Mutating a minibinder against MarR

The starting design is a helical minibinder of 94 residues, modelled against the multiple antibiotic resistance protein MarR, a bacterial transcriptional repressor. Its second and third helices make most of the contacts, with a little help from the fifth. The structures are predictions, and each mutation's effect on binding is likewise computed rather than measured.

Target sequence: MDTPSETLSRISTGIFHANGLLTAWGDRFAADLGLTSSRWQMLGALAQAAAPQTSPQLGERMGMSRQGAQKQLNLLLADGLVAAADNPAHKRSPLYSLTADGAALYEKIHLRWMRQAEEWTADLDAEELAAAENVLRKLAEKVKAAG

Starting binder sequence: GVEELFREMEREREKFDEAARRSNDIIVRLLRKARRSSDPDEREFYARIILMALPDLLSKHPDYADFMEAILERLAEYDPSIREALEAYQRAHR

Computed backbone of the complex, before any changes:
């Protein structure tokens, strides 16, 4: 019987491994729509937000640096999928939102993903999924607190 | 009710330039998909991506964006998922 620390160690290694696999898979999955995994995730971060977001806010949501988020936003701007607006609270931090085209593209890839997720979750227990989600959230909170 | 709102959107569409009409057609399509869904989470998903597209429309086509927000307020009277998303959007812009 493994201790909680040993289990958390394997979960942590598993997160890095799953990230690499999901990223490569997502690049292939979304390629015909002109998306990479990173651009898909950025559209998703906007779609899940309650309001337009700055680049640092999107970086926080995605677990990446502000510079990495800005690179993805610049690609999406060039493709007409997101838009930047003046930010009255912080003049040097534009607010990003979706365009109508971005909303339509995200709807398309999101629905495709939901069909895939139904297939992958067919043999997974709802309690198992909820526990995994909770552990990932708590781990992220602990990492952020540790600085 | 709701179908009359969609007919109103179709009539108002003609007042706007080609770019605004393209955006309108996309938003109407997304709204119709949301209204056909029996899943509240799916309806909320559509409401959120539509609302996230409004700031760009406001910047480029302010009369259309004002019209669309008014339509969403009226639809919210019929759909709690649209009400929740709209309220979250409005709180975030205060």

The binder lies along the target helix running from Ala100 to His110 and reaches across to the neighbouring strands and the loop around target Pro52. Each round mutates one binder residue and compares the result with the working design, the best so far.

The first round makes Leu30→Asn in the second helix, where leucine rests against target Glu107. The modelled interface deteriorates sharply, and no reliable binding pose emerges. A short polar amide is probably a poor substitute for leucine's hydrocarbon surface.

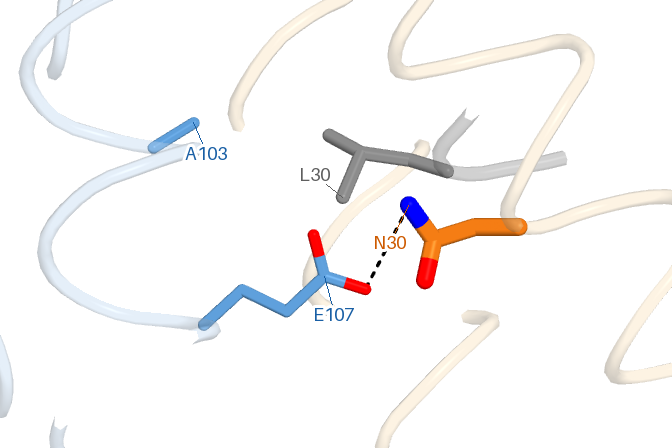
Leu30→Asn near target Ala103 and Glu107, with the old side chain gray, the new one orange and target residues blue. In every panel, a dashed line is a polar contact in that particular model; the text follows the consensus of the predictions, so the two can differ.

Leu30→Tyr puts an aromatic ring in place of that same leucine beside target Glu107. Again the modelled interface deteriorates greatly. The binder's placement becomes uncertain, perhaps because the ring needs more room than the site offers.

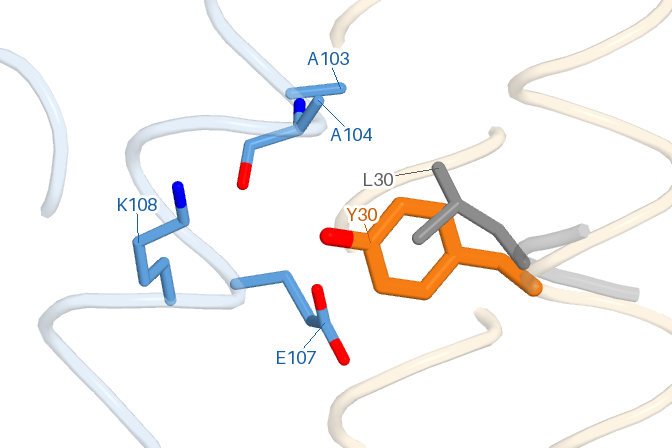
Leu30→Tyr laid onto the earlier design's pose, with target Ala103, Ala104, Glu107 and Lys108.

Lys33→Pro replaces a lysine that forms a salt bridge with target Glu107. The modelled interface deteriorates. Proline makes no lasting target contact, and binder Pro55 loses its hold on target Pro52. Both the missing charge and proline's tendency to disrupt helices could contribute.

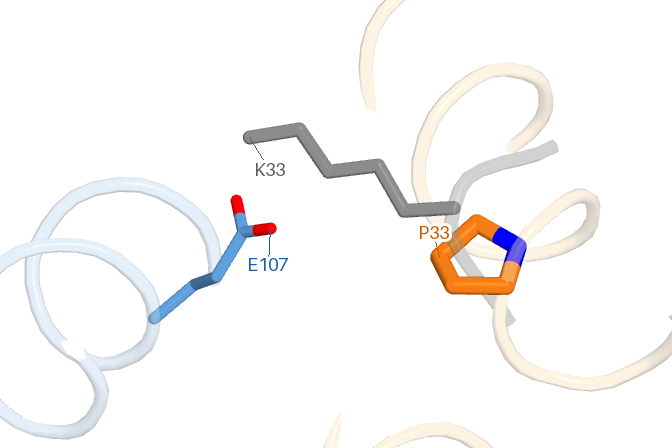
Lys33→Pro with target Glu107.

In the third helix, Arg48→Ser shortens a side chain that hydrogen-bonds to the backbone of target Gln48. The modelled interface is essentially unchanged, and the arginine stays. Serine only grazes target Ala47, suggesting that the hydrogen bond adds little.

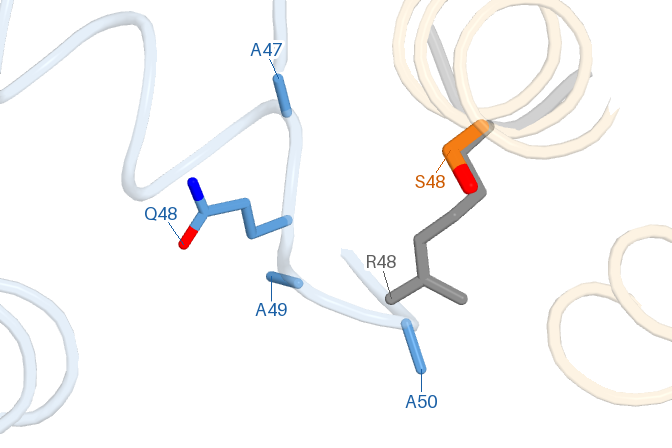
Arg48→Ser beside target Ala47, Gln48, Ala49 and Ala50.

Leu30→Ile exchanges the leucine against target Glu107 for its isomer. The modelled interface holds level, and leucine is retained. Isoleucine just brushes Glu107, while binder Ile26 loses contact with target Asp101 and binder Tyr46 loses its hydrogen bond to Glu107. Keeping the same hydrophobic volume may be enough here.

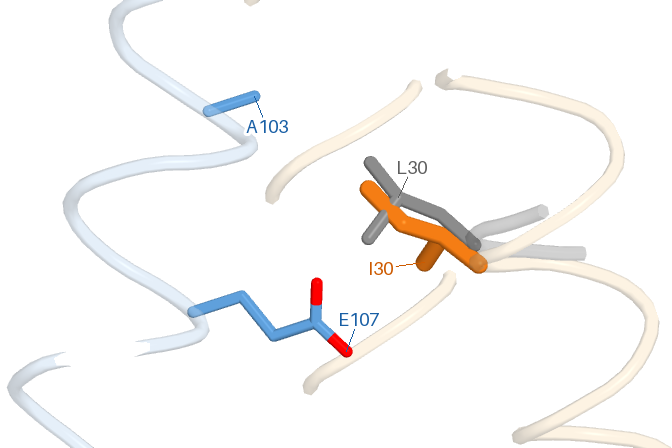
Leu30→Ile with target Ala103 and Glu107.

Asp56→Asn removes the charge from a residue lying against target Ala83. This makes little difference to the modelled interface and is not adopted. Asparagine keeps the contact, which apparently does not depend on charge.

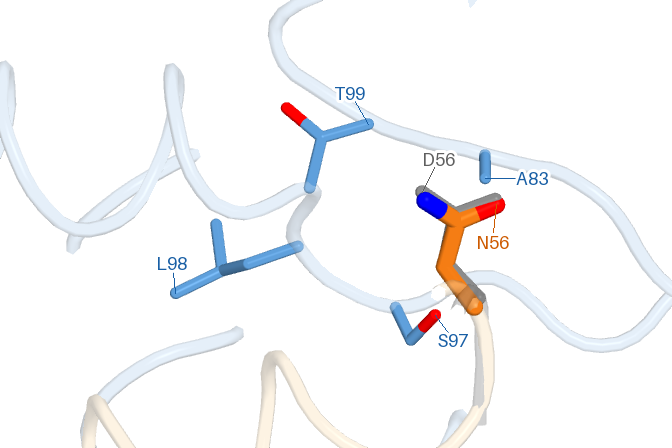
Asp56→Asn near target Ala83, Ser97, Leu98 and Thr99.

Ala53→Thr enlarges a third-helix residue that only skims target Leu98, Thr99 and Ala100. The modelled interface improves, and Thr53 joins the working design. Threonine settles against Leu98 and Thr99, so its extra methyl and hydroxyl groups probably fill space that alanine leaves open.

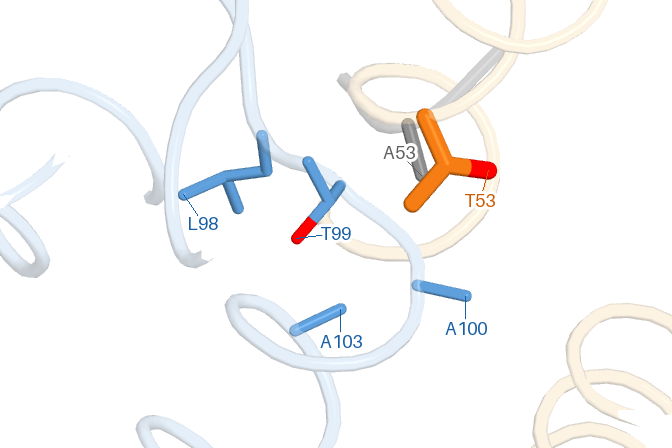
Ala53→Thr with target Leu98, Thr99, Ala100 and Ala103.

Leu30→Val takes one carbon from the side chain meeting target Glu107. A large deterioration of the modelled interface follows. Valine scarcely reaches Glu107, and that glutamate also loses its contact with binder Phe45 and its hydrogen bond from binder Tyr46, although binder Ile26 gains target Ala104. Isoleucine loses the same hydrogen bond without penalty, so that loss alone is an unlikely explanation. Taken together, the substitutions suggest a need for an aliphatic side chain of leucine's size.

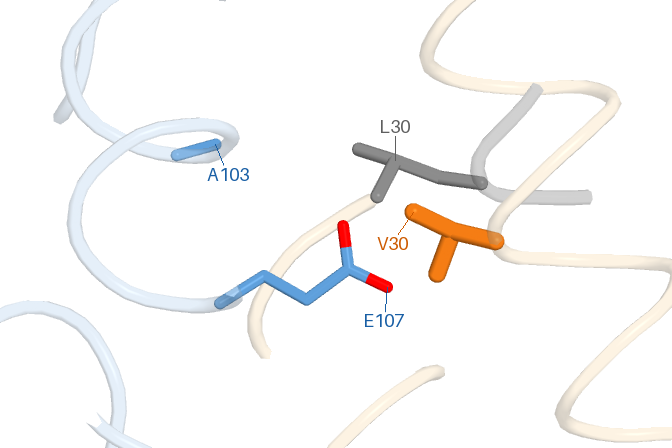
Leu30→Val with target Ala103 and Glu107.

Arg22→Phe alters the second-helix residue that forms a salt bridge with target Asp101. Here the modelled interface deteriorates. The ring lies against Asp101 but cannot complement its charge, a plausible cost. Elsewhere, binder Ile26 gains target Ala104, while binder Ile49 and Thr53 lose target Ala47 and Thr99, respectively.

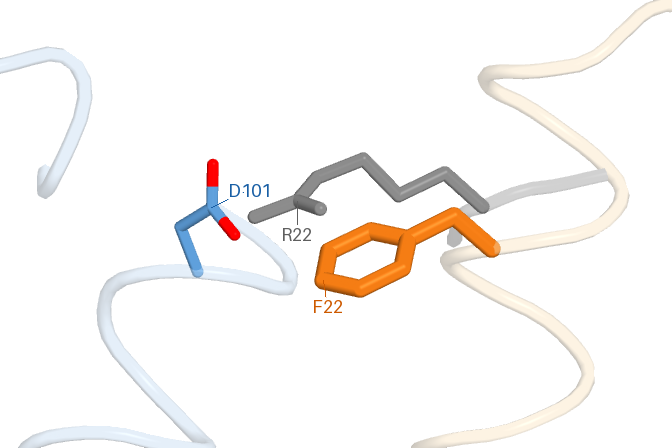
Arg22→Phe with target Asp101.

Phe45→Tyr adds a hydroxyl to a third-helix ring nestled against target Tyr106, Glu107 and His110. The result is a deterioration of the modelled interface. Tyrosine keeps Tyr106 and His110 but leaves Glu107, and binder Tyr46 loses its hydrogen bond. New contacts from binder Ile26 to target Ala104 and binder Ile49 to target Tyr106 do not compensate. Accommodating the hydroxyl may shift the ring.

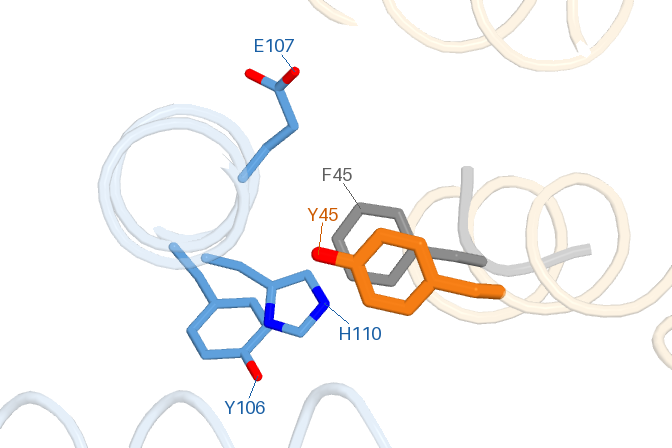
Phe45→Tyr against target Tyr106, Glu107 and His110.

Phe45→Leu offers a smaller, aliphatic side chain where the ring meets target Tyr106, Glu107 and His110. The modelled interface deteriorates with this mutation too. Leucine retains only His110, and binder Thr53 slips off target Thr99. Phenylalanine's broad, unsubstituted ring seems to span this patch better than either replacement.

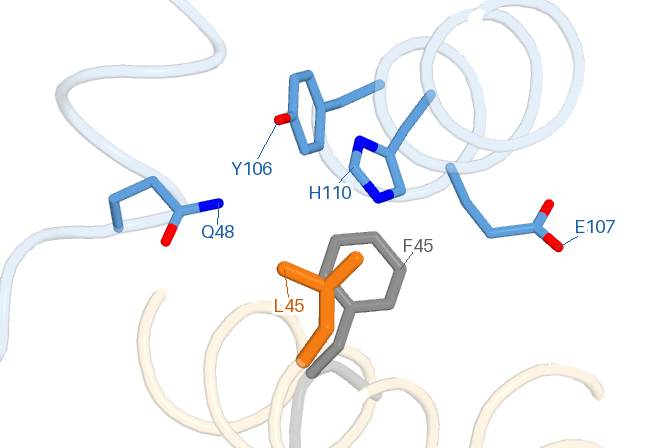
Phe45→Leu with target Gln48, Tyr106, Glu107 and His110.

Met52→Lys changes a third-helix residue surrounded by target Leu46, Ala49, Ala51, Pro52, Ser97 and Leu98, with a backbone-to-backbone hydrogen bond to Leu98. The modelled interface deteriorates severely, leaving no dependable pose. Lysine is also long and flexible, but burying its charge in this largely nonpolar pocket is probably costly.

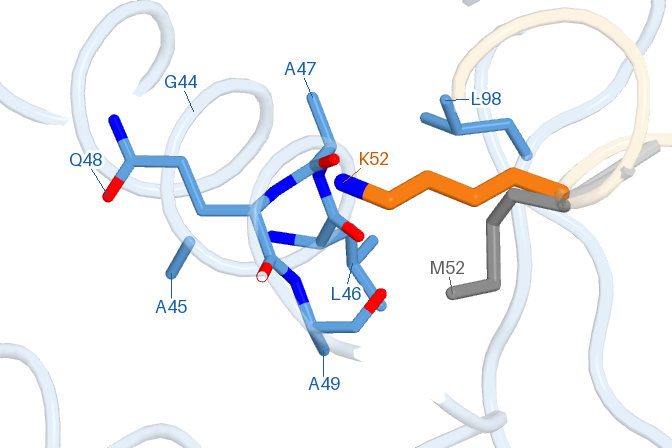
Met52→Lys laid onto the earlier design's pose, with target residues including Leu46, Ala47, Ala49 and Leu98.

Ala19→Ser modifies a second-helix residue with no persistent target contact. The modelled interface stays much the same, and alanine remains. Serine does not engage the target either, which likely explains the indifference.

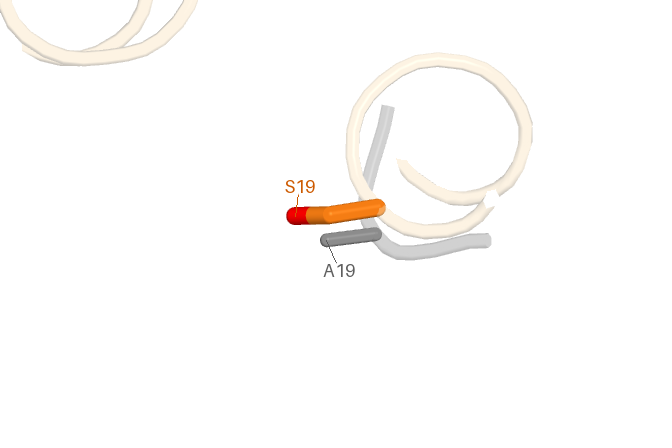
Ala19→Ser, with no target residue close enough to be drawn.

Tyr46→Met replaces a third-helix ring that both leans on target Glu107 and hydrogen-bonds to it. This time the modelled interface deteriorates. Methionine keeps the contact without the hydrogen bond. Binder Ile49 gains Glu107 and binder Thr53 gains target Ala100, but binder Met52 loses target Ser97. Since Leu30→Ile tolerates losing the hydrogen bond, the ring's shape may matter as well as its hydroxyl.

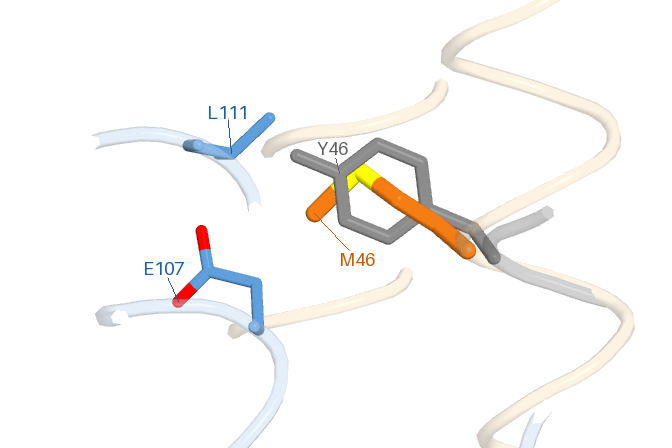
Tyr46→Met with target Glu107 and Leu111.

Ser23→Asp lengthens and charges a second-helix residue in faint contact with target Ala100. The modelled interface improves, so the working design takes Asp23 alongside Thr53. Aspartate sits more fully against Ala100. That alanine lies at the start of a helix, where negative charge is often favourable, but the contacts do not establish such an effect.

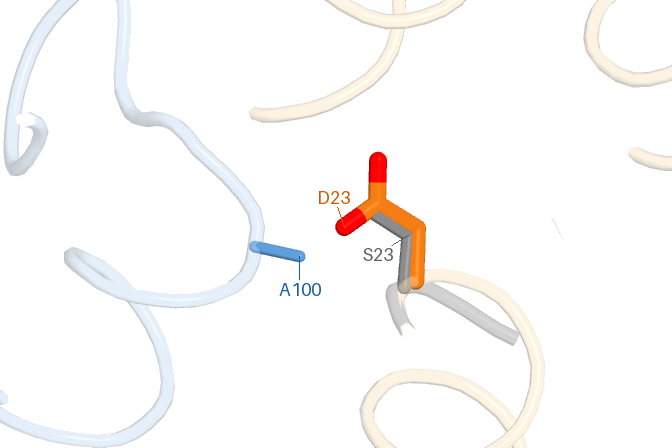
Ser23→Asp with target Ala100.

Pro55→Asp replaces a third-helix proline that fits against target Pro52 and Ser97. The modelled interface deteriorates drastically, and the binder has no well-defined placement. Aspartate probably suffers from putting charge against the target's proline ring, and it also removes a constraint on the binder's backbone.

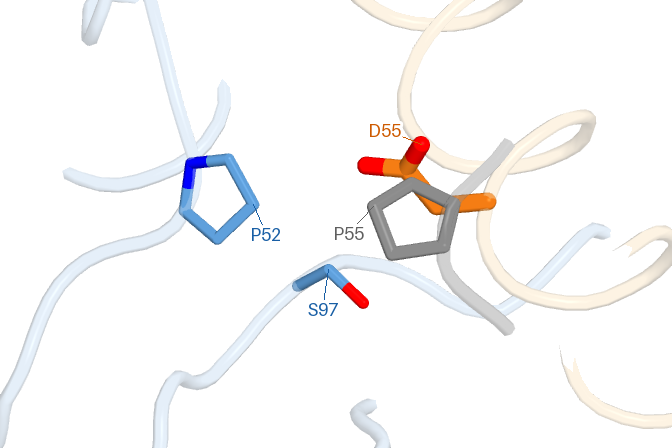
Pro55→Asp laid onto the earlier design's pose, with target Pro52 and Ser97.

The best design overall carries Ala53→Thr and Ser23→Asp. Its modelled interface is greatly improved over the start and is predicted with confidence.

Final binder sequence: GVEELFREMEREREKFDEAARRDNDIIVRLLRKARRSSDPDEREFYARIILMTLPDLLSKHPDYADFMEAILERLAEYDPSIREALEAYQRAHR

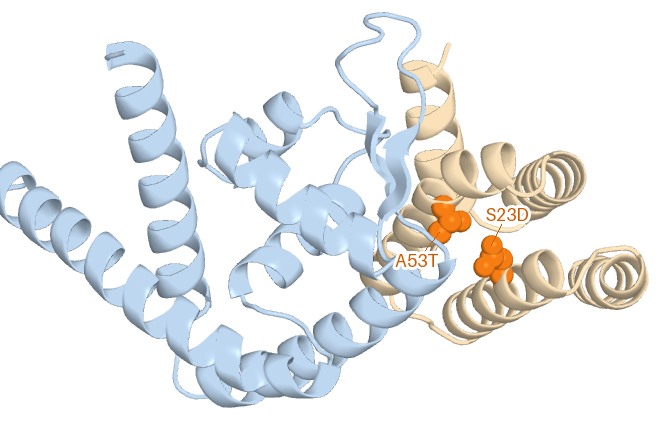
The final complex, with the target pale blue, the binder pale orange and the side chains of Ser23→Asp and Ala53→Thr as orange spheres.

On this target, the predictions favor a binder that covers two patches. At the pocket between target Leu46, Pro52 and Leu98, they favor the flexible, nonpolar Met52 with Pro55 beside it, and charged replacements fare very poorly at both positions. Around target Glu107, they favor leucine or isoleucine at binder position 30, a positive charge from Lys33, the plain aromatic ring of Phe45, and the ring and hydroxyl of Tyr46.

Between these patches, the predictions favor slightly larger side chains where contact is faint: Thr53 against target Thr99 and Asp23 against target Ala100. Binder positions 19, 48 and 56 tolerate the substitutions tried. Arginine is preferred to phenylalanine at position 22, although its salt bridge is not among the final design's contacts. The changes to avoid are a smaller, polar or bulky residue at 30, proline at 33, altered rings at 45 and 46, and charge in the nonpolar pocket.